# Minibinder mutations against ribosomal protein uS8c

A lone tryptophan closed the target chain and lay within the binding site, among strands and loops bearing hydrophobic and basic side chains. The target was small ribosomal subunit protein uS8c from Chlorokybus atmophyticus, and the binder was a helical miniprotein of 68 residues. All structures were predicted and all outcomes computed at the interface, with nothing measured.

Target sequence: MVNDTVADMITRIRNANLVRQTNVQVIASNTTNSIASILKDEGFVEKIQTIETDSGLSSLLITLKYQGKRRKPYITALKRISKPGLRVYANSREIPRVLGGIGIAIISTSKGIMTDRRARHEKVGGEILCYVW

Starting binder: DDERARFEAIARRLLAELLAPFGPRFSAEKIDRKAEKLARENPGVPPTKEAIAELLGKVFDEVFEDAQ

Backbone model:
């Protein structure tokens, strides 16, 4: 049973990168869809495909990116920040920069799930879901 | 040793950015100690933002242990 689909997604992606898998399957939800879409738009993953089972359950098939002869993953780190039991927020004026702009923060706001850059542009704050670099 | 000082300065700034949302849990002294430890334990890592960012990805759980 998976009670925290975001934590599960992060763990699956990290494990897949470690062993240089081409694809990883994660549980589909509104939140995992939004995170995956951001990862694709920011160039961390190649593509996303939705897979539905006969029972109506949905999964995301995420195609991971690697570079060079050693197949170095494009995702260097994917860290869950806000968790059940310890929520972490930033207001619109205190949106963090991740590693001077090398990475991104994915933030859940009243206007949707978006990057730190977009949140600053939209002048909204929210819950910091994860860092990616 | 100028190389080590440059490493520590860069690591200190990057750690301050990463840990800022956790508020006052991370004093400047804690951040300094974390940066010094990283430099001491990783003498082969160049003092560049990109190399140190890559290192931080590998030692992720150790860096954020106090944030939890």
């Amino acid at each position: 049973m998976v009670n925290d689909t975001v934590a599960d997604m992060i763990t699956r992606i990290r494990n897949a990168n470690l062993v240089r898998q081409t694809n990883v399957q994660v549980i589909a939800s509104n939140t995992t869809n939004s995170i995956a879409s951001i990862l694709k738009d920011e160039g961390f993953v190649e593509k996303i495909q939705t897979i539905e089972t006969d029972s109506g359950l949905s999964s995301l098939l995420i195609t991971l990116k690697y570079q060079g002869k050693r197949r170095k993953p494009y995702i260097t780190a994917l860290k869950r920040i806000s968790k059940p039991g310890l929520r972490v927020y930033a207001n619109s004026r205190e949106i963090p920069r991740v590693l001077g702009g090398i990475g991104i923060a994915i933030i859940s706001t009243s206007k949707g799930i978006m990057t730190d850059r977009r949140a600053r542009h939209e002048k909204v704050g929210g819950e910091i879901l994860c860092y990616v670099w | 040793d100028d190389e080590r000082a440059r490493f520590e300065a860069i690591a200190r700034r990057l750690l301050a950015e990463l840990l800022a949302p956790f508020g006052p849990r991370f004093s400047a002294e804690k951040i300094d100690r974390k940066a010094e430890k990283l430099a001491r334990e990783n003498p082969g890592v160049p003092p560049t933002k990109e190399a140190i960012a890559e290192l931080l990805g590998k030692v992720f759980d150790e860096v954020f242990e106090d944030a939890q």

Helices 1 and 3 of the binder faced the site. Each design was made from the parent sequence, meaning the best one up to that point. Below, residues numbered up to 68 belong to the binder, and those from 72 upward to the target.

## Design 1: isoleucine in place of Leu56, methionine in place of Ala67

Isoleucine at 56 with methionine at 67 was predicted to be deleterious. In helix 3, Ile56 grazed target Leu99 and Trp133 just as leucine had, while Met67 gave up alanine's faint contact with target Leu86. These small differences did not clearly explain the loss.

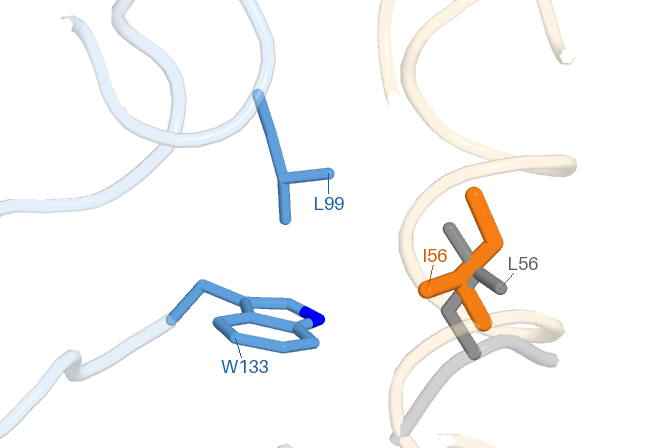
Isoleucine in place of Leu56 near target Leu99 and Trp133, with the old side chain gray, the new one orange and target residues blue. Throughout, dashed lines are the polar contacts of just the one model drawn; some don't hold up in repeat predictions, and the text doesn't count them.

## Design 2: aspartate in place of Ala53

Aspartate in place of Ala53 brought a large predicted loss. The alanine's backbone, in helix 3, had hydrogen-bonded to target Trp133, and the variant could not be placed reliably. A carboxylate was probably ill suited to the hydrophobic surroundings.

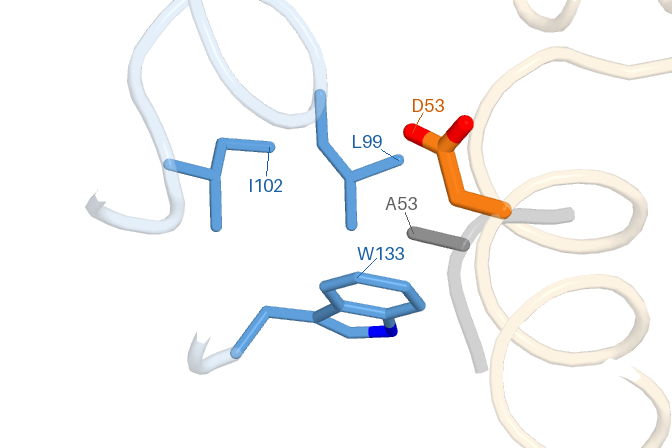
Aspartate in place of Ala53, with target Leu99, Ile102 and Trp133.

## Design 3: leucine in place of Phe22, tyrosine in place of Arg25

Leucine at 22 and tyrosine at 25 together gave a predicted loss. Phe22 in helix 1 had rested against target Ile81 and Val88, whereas leucine only brushed Val88. In the following loop, tyrosine lost Arg25's packing against target Leu86. Either reduction in hydrophobic contact could have been responsible.

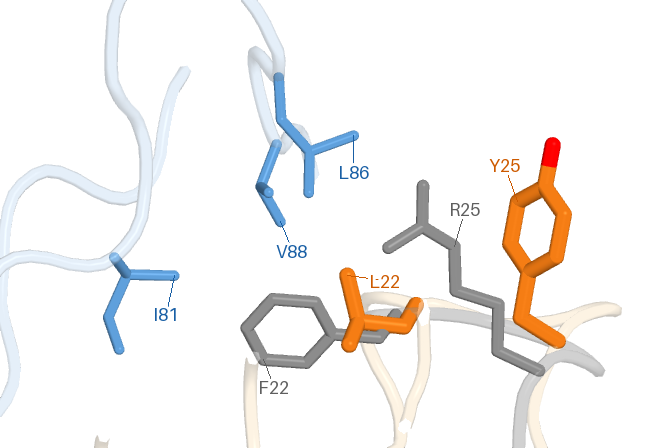
Leucine in place of Phe22 and tyrosine in place of Arg25, with target Ile81, Leu86 and Val88.

## Design 4: arginine in place of Gly57

Arginine at 57 was predicted to be deleterious. The glycine, in helix 3, had scarcely reached target Thr76, Ala77 and Trp133. Arginine packed against Ala77 and Lys79, but its positive charge sat near that lysine's, and repulsion may have outweighed the packing. Binder Glu17 also lost its hydrogen bond to the target Leu99 backbone.

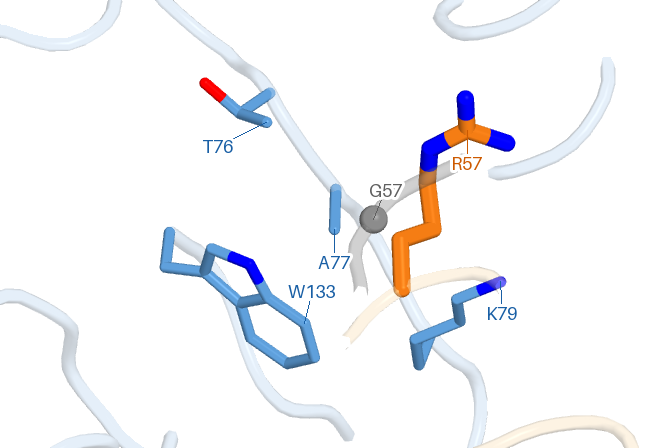
Arginine in place of Gly57, with target Thr76, Ala77, Lys79 and Trp133.

## Design 5: phenylalanine in place of Leu14, alanine in place of Gly57

Phenylalanine at 14 with alanine at 57 was predicted to be beneficial, and both entered the parent sequence. Phe14 in helix 1 covered target Leu99, as leucine had. Ala57 settled against target Thr76, Ala77 and Trp133, and its backbone hydrogen-bonded to Lys79. Elsewhere, Lys49 stopped packing against target Ile102, and Glu54 against Thr76. Alanine plausibly filled a small gap and steadied the helix, but neither mutation was tested alone.

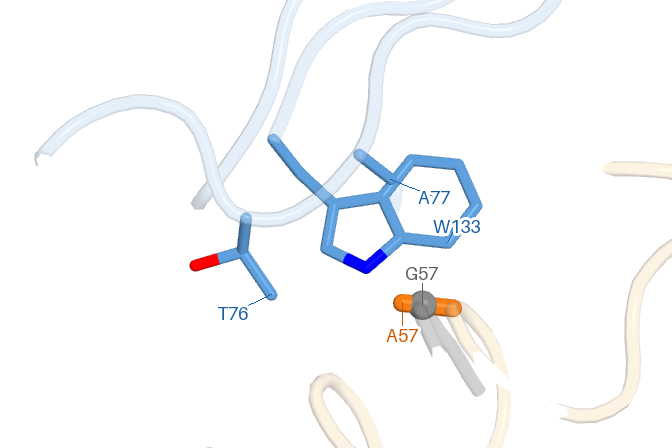
Alanine in place of Gly57, with target Thr76, Ala77 and Trp133.

## Design 6: valine in place of Phe14, leucine in place of Ala53

Combining valine at 14 with leucine at 53 produced a predicted loss. Position 14 moved from target Leu99 to Val98, and Glu17's hydrogen bonds shifted from the backbone of Leu99 and Gly100 to that of Arg97 and Val98. Leu53 kept the backbone bond to target Trp133 and added packing against Leu99, Ile102 and Trp133. The bulkier residue or the shift along the target loop may have been costly.

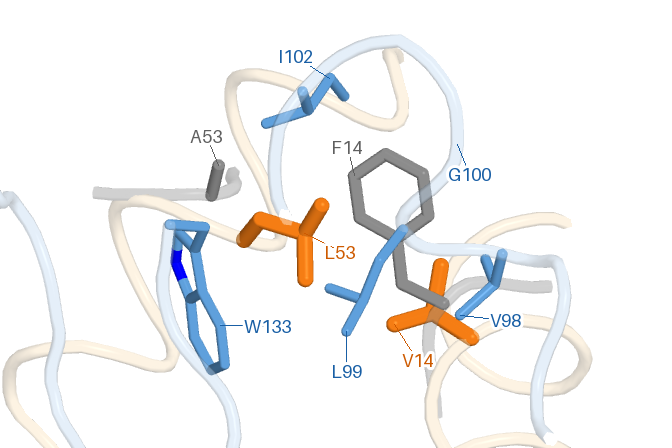
Valine in place of Phe14 and leucine in place of Ala53, with target Val98, Leu99, Ile102 and Trp133.

## Design 7: asparagine in place of Phe14

Asparagine at 14 was predicted to be strongly deleterious. Phenylalanine had lain against target Leu99, and with asparagine no dependable binding arrangement emerged. A small polar amide was presumably a poor partner for that leucine.

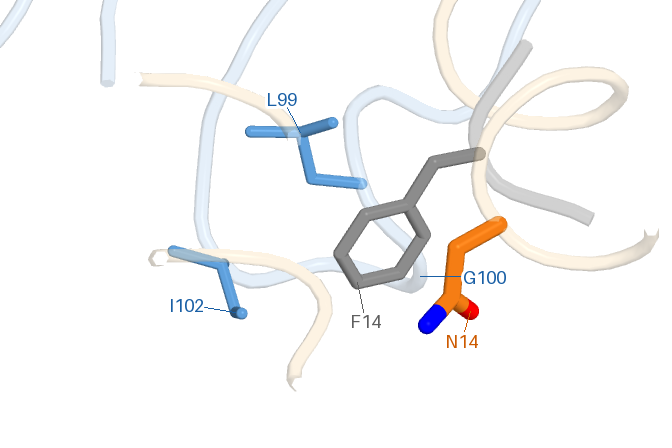
Asparagine in place of Phe14, laid onto the parent's pose, with target Leu99, Gly100 and Ile102.

## Design 8: leucine in place of Phe60

Leucine in place of Phe60 gave a predicted gain and was carried forward. The phenylalanine, in helix 3, had contacted target Lys79, Ile81 and Trp133. Leucine kept Lys79 and Trp133, while Phe64, one turn along, gained packing against target Lys79, Ile81 and Tyr131. The smaller residue seemed to make room for that neighbouring ring, which may have outweighed the loss of Ala57's backbone bond to Lys79.

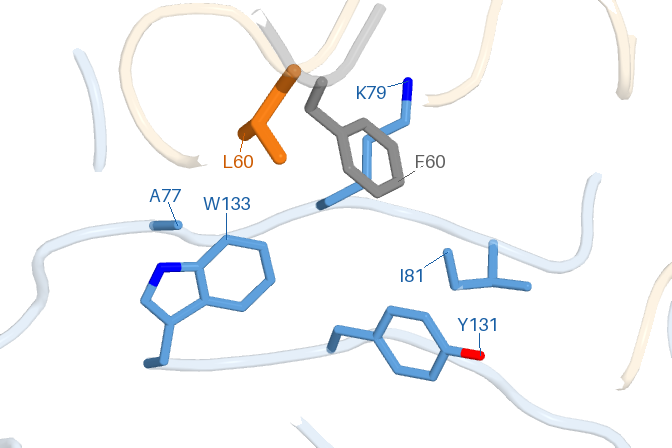
Leucine in place of Phe60, with target Lys79, Ile81, Tyr131 and Trp133.

## Design 9: leucine in place of Ala57

Leucine at 57 led to a large predicted loss. It retained alanine's packing against target Thr76 and Ala77, but not Trp133. That tryptophan also lost its packing with Leu18 and its hydrogen bond with Ala53, and Glu17 let go of the target Leu99 backbone. Leucine was probably large enough to wedge the surfaces apart.

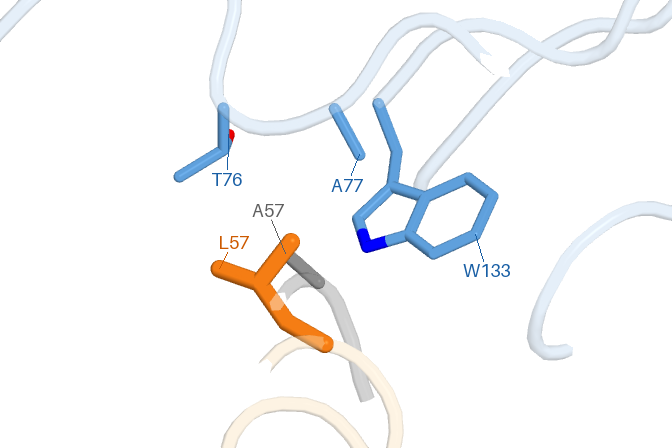
Leucine in place of Ala57, with target Thr76, Ala77 and Trp133.

## Design 10: leucine in place of Ala53

On its own, leucine at 53 was predicted to be strongly deleterious. It preserved alanine's backbone bond to target Trp133 and again added packing against Leu99, Ile102 and Trp133, so the contacts did not explain the result. Since aspartate had also fared badly, a size limit seemed plausible.

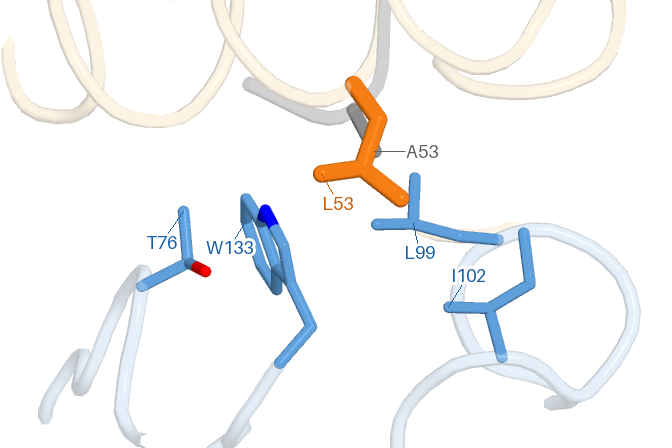
Leucine in place of Ala53, with target Thr76, Leu99, Ile102 and Trp133.

## Design 11: glycine in place of Leu56, leucine in place of Ala67

Glycine at 56 paired with leucine at 67 gave a large predicted loss. Gly56 still grazed target Trp133 but no longer Leu99, while Leu67 pressed more closely on target Leu86 than alanine had. Ala57 lost its packing against target Thr76, as did Gln68 against Lys83. Glycine may have weakened helix 3, although the two mutations were not separated.

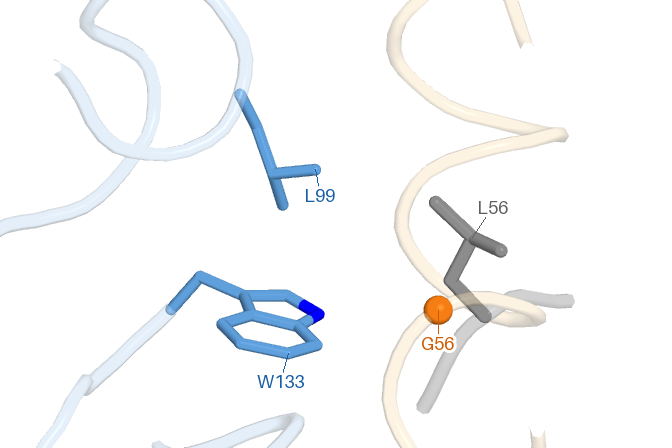
Glycine in place of Leu56, with target Leu99 and Trp133.

## Design 12: tyrosine in place of Phe64

Tyrosine at 64 was predicted to be highly deleterious. Phenylalanine had packed against target Lys79, Ile81 and Tyr131, and tyrosine kept only Lys79. The added hydroxyl probably fitted poorly in this largely nonpolar spot and displaced the ring.

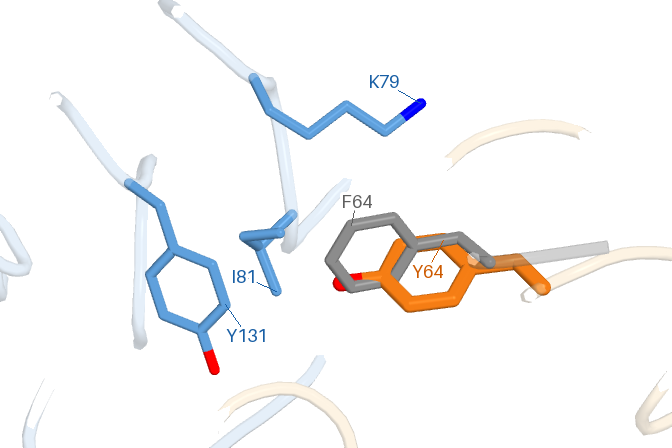
Tyrosine in place of Phe64, with target Lys79, Ile81 and Tyr131.

## Design 13: proline in place of Lys49

Proline at 49 was predicted to be neutral and was not kept. Like lysine, it only skimmed target Ile102. Phe14 and Ala53 gained packing against Ile102, with no evident benefit. Proline may have been tolerated because it lay early in helix 3, where it is least disruptive.

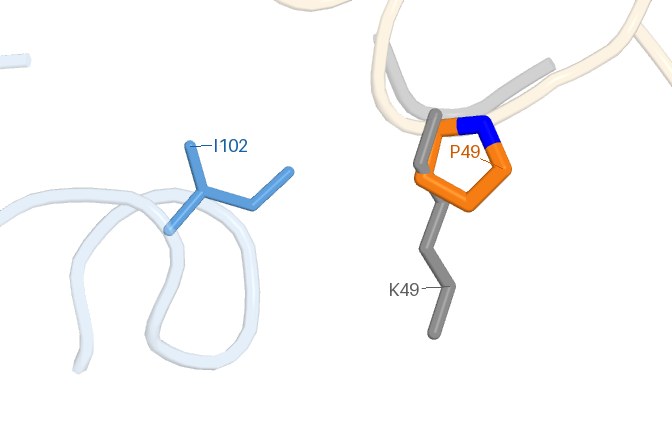
Proline in place of Lys49, with target Ile102.

## Design 14: proline in place of Lys49, glutamate in place of Asp66

Proline at 49 with glutamate at 66 left the prediction essentially unchanged. Position 49 stayed in marginal contact with target Ile102. Neither acid at 66, in helix 3, engaged the target steadily, and the swap conserved the charge.

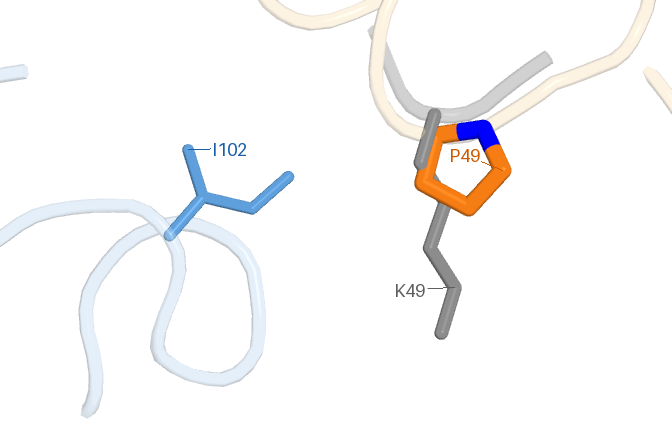
Proline in place of Lys49, beside target Ile102.

## Design 15: valine in place of Ile52, alanine in place of Glu65

Valine at 52 and alanine at 65 were predicted to be neutral together. Neither helix 3 position had a lasting target contact before or after, which probably explained why shortening them mattered little.

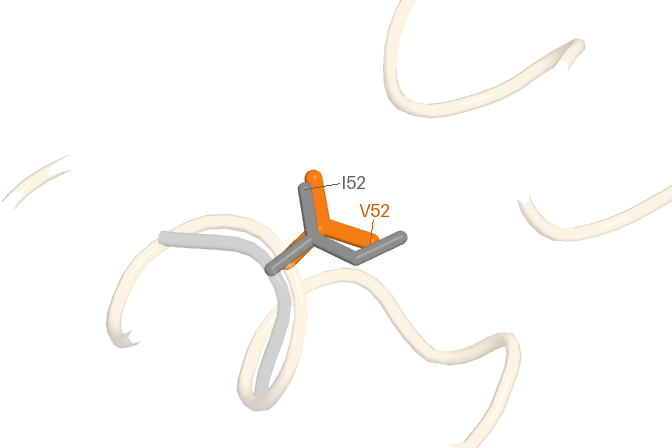
Valine in place of Ile52, with no target residue near enough to draw.

## Design 16: alanine in place of Glu29, proline in place of Lys49

Alanine at 29 with proline at 49 yielded neither a predicted gain nor a loss. Position 29, in helix 2, held no consistent target contact with either side chain. Proline skimmed target Ile102 as lysine had, and Phe14 and Ala53 again picked up packing there.

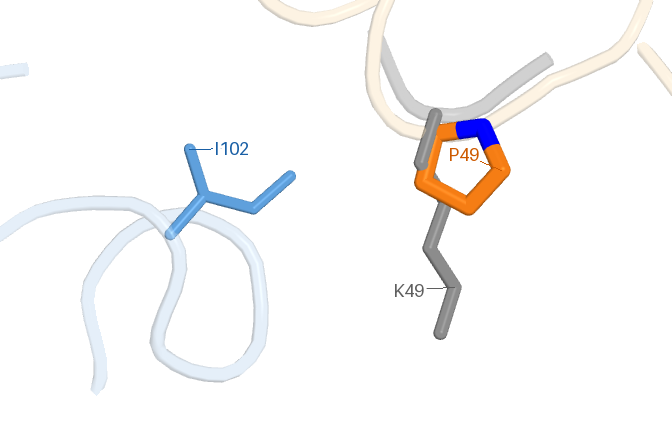
Proline in place of Lys49, shown with target Ile102.

## Design 17: tryptophan in place of Glu17, asparagine in place of Leu18

Tryptophan at 17 with asparagine at 18 caused a large predicted loss. In helix 1, Glu17 had leaned on target Arg97 and hydrogen-bonded to the backbone of Leu99 and Gly100. Leu18 had nestled against target Leu99, Tyr131 and Trp133, its backbone bonded to Tyr131. The variant's placement was uncertain, plausibly because a polar anchor and a hydrophobic one had been removed at once.

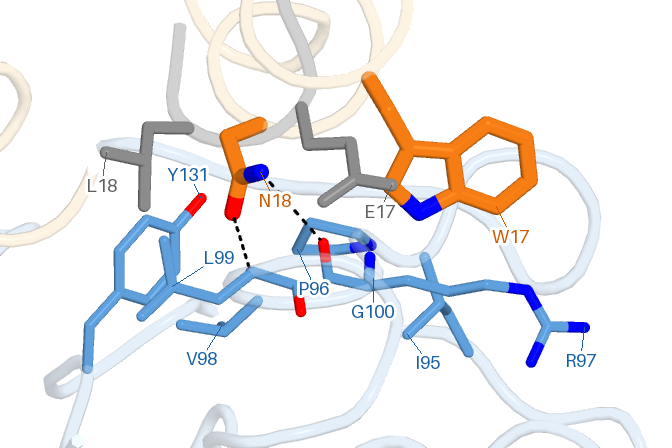
Tryptophan in place of Glu17 and asparagine in place of Leu18, with target Ile95 through Gly100 and Tyr131.

## Design 18: alanine in place of Glu29

Alone, alanine at 29 was predicted to be neutral, and the parent sequence stood. Neither glutamate nor alanine made a stable target contact, consistent with a position outside the interface.

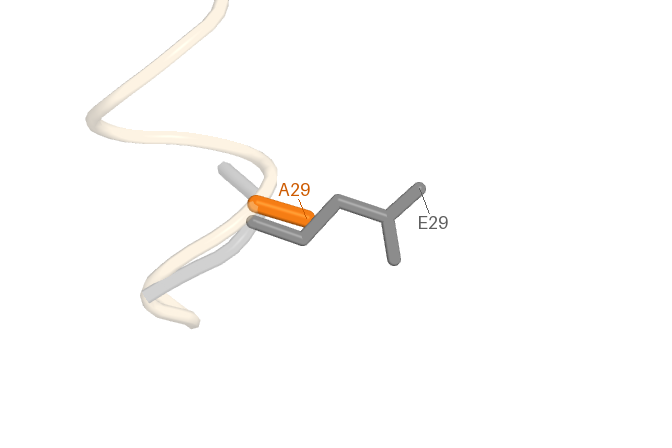
Alanine in place of Glu29, with no target residue close enough to show.

## The resulting binder

Design 8 was the best overall, a large predicted gain over the start. It carried phenylalanine in place of Leu14, alanine in place of Gly57 and leucine in place of Phe60.

Final binder: DDERARFEAIARRFLAELLAPFGPRFSAEKIDRKAEKLARENPGVPPTKEAIAELLAKVLDEVFEDAQ

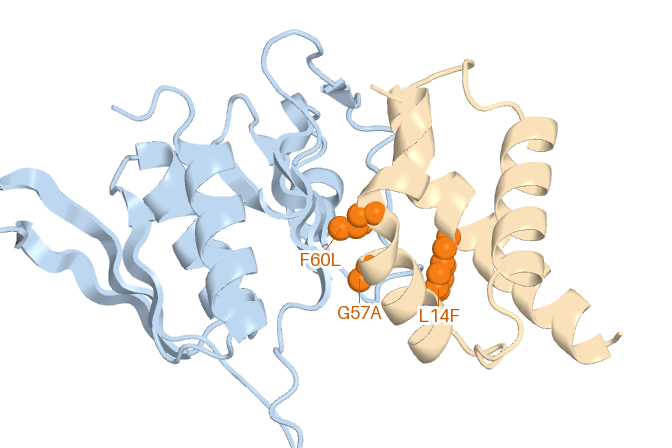
The whole final complex, with the target pale blue, the binder pale orange and the side chains that differ from the start as orange spheres.

## What the target wanted from a binder

The predictions favored a closely fitted hydrophobic face around target Leu99, Tyr131 and Trp133. On helix 1, this meant a large nonpolar residue at 14, leucine at 18, Pro21 against target Pro96 and Ile128, and phenylalanine at 22 against Ile81 and Val88. On helix 3, it meant alanine at 53 and 57, and leucine at 60 beside phenylalanine at 64.

The favored model also had polar contacts: Glu17 bonded to the backbone of target Leu99 and Gly100, Glu54 formed a salt bridge with target Lys72, and Gln68 bonded to the target Ile81 backbone. None of these three was mutated alone.

The predictions disfavored bulk or charge at 53 and 57, a small polar residue at 14 and a hydroxyl on the ring at 64. Replacing Leu56 and Ala67 together also fared poorly, whereas the mutations tried at 29, 49, 52, 65 and 66 made little difference. Near the target's tryptophan, side chains of fitting size appeared to matter more than added contacts.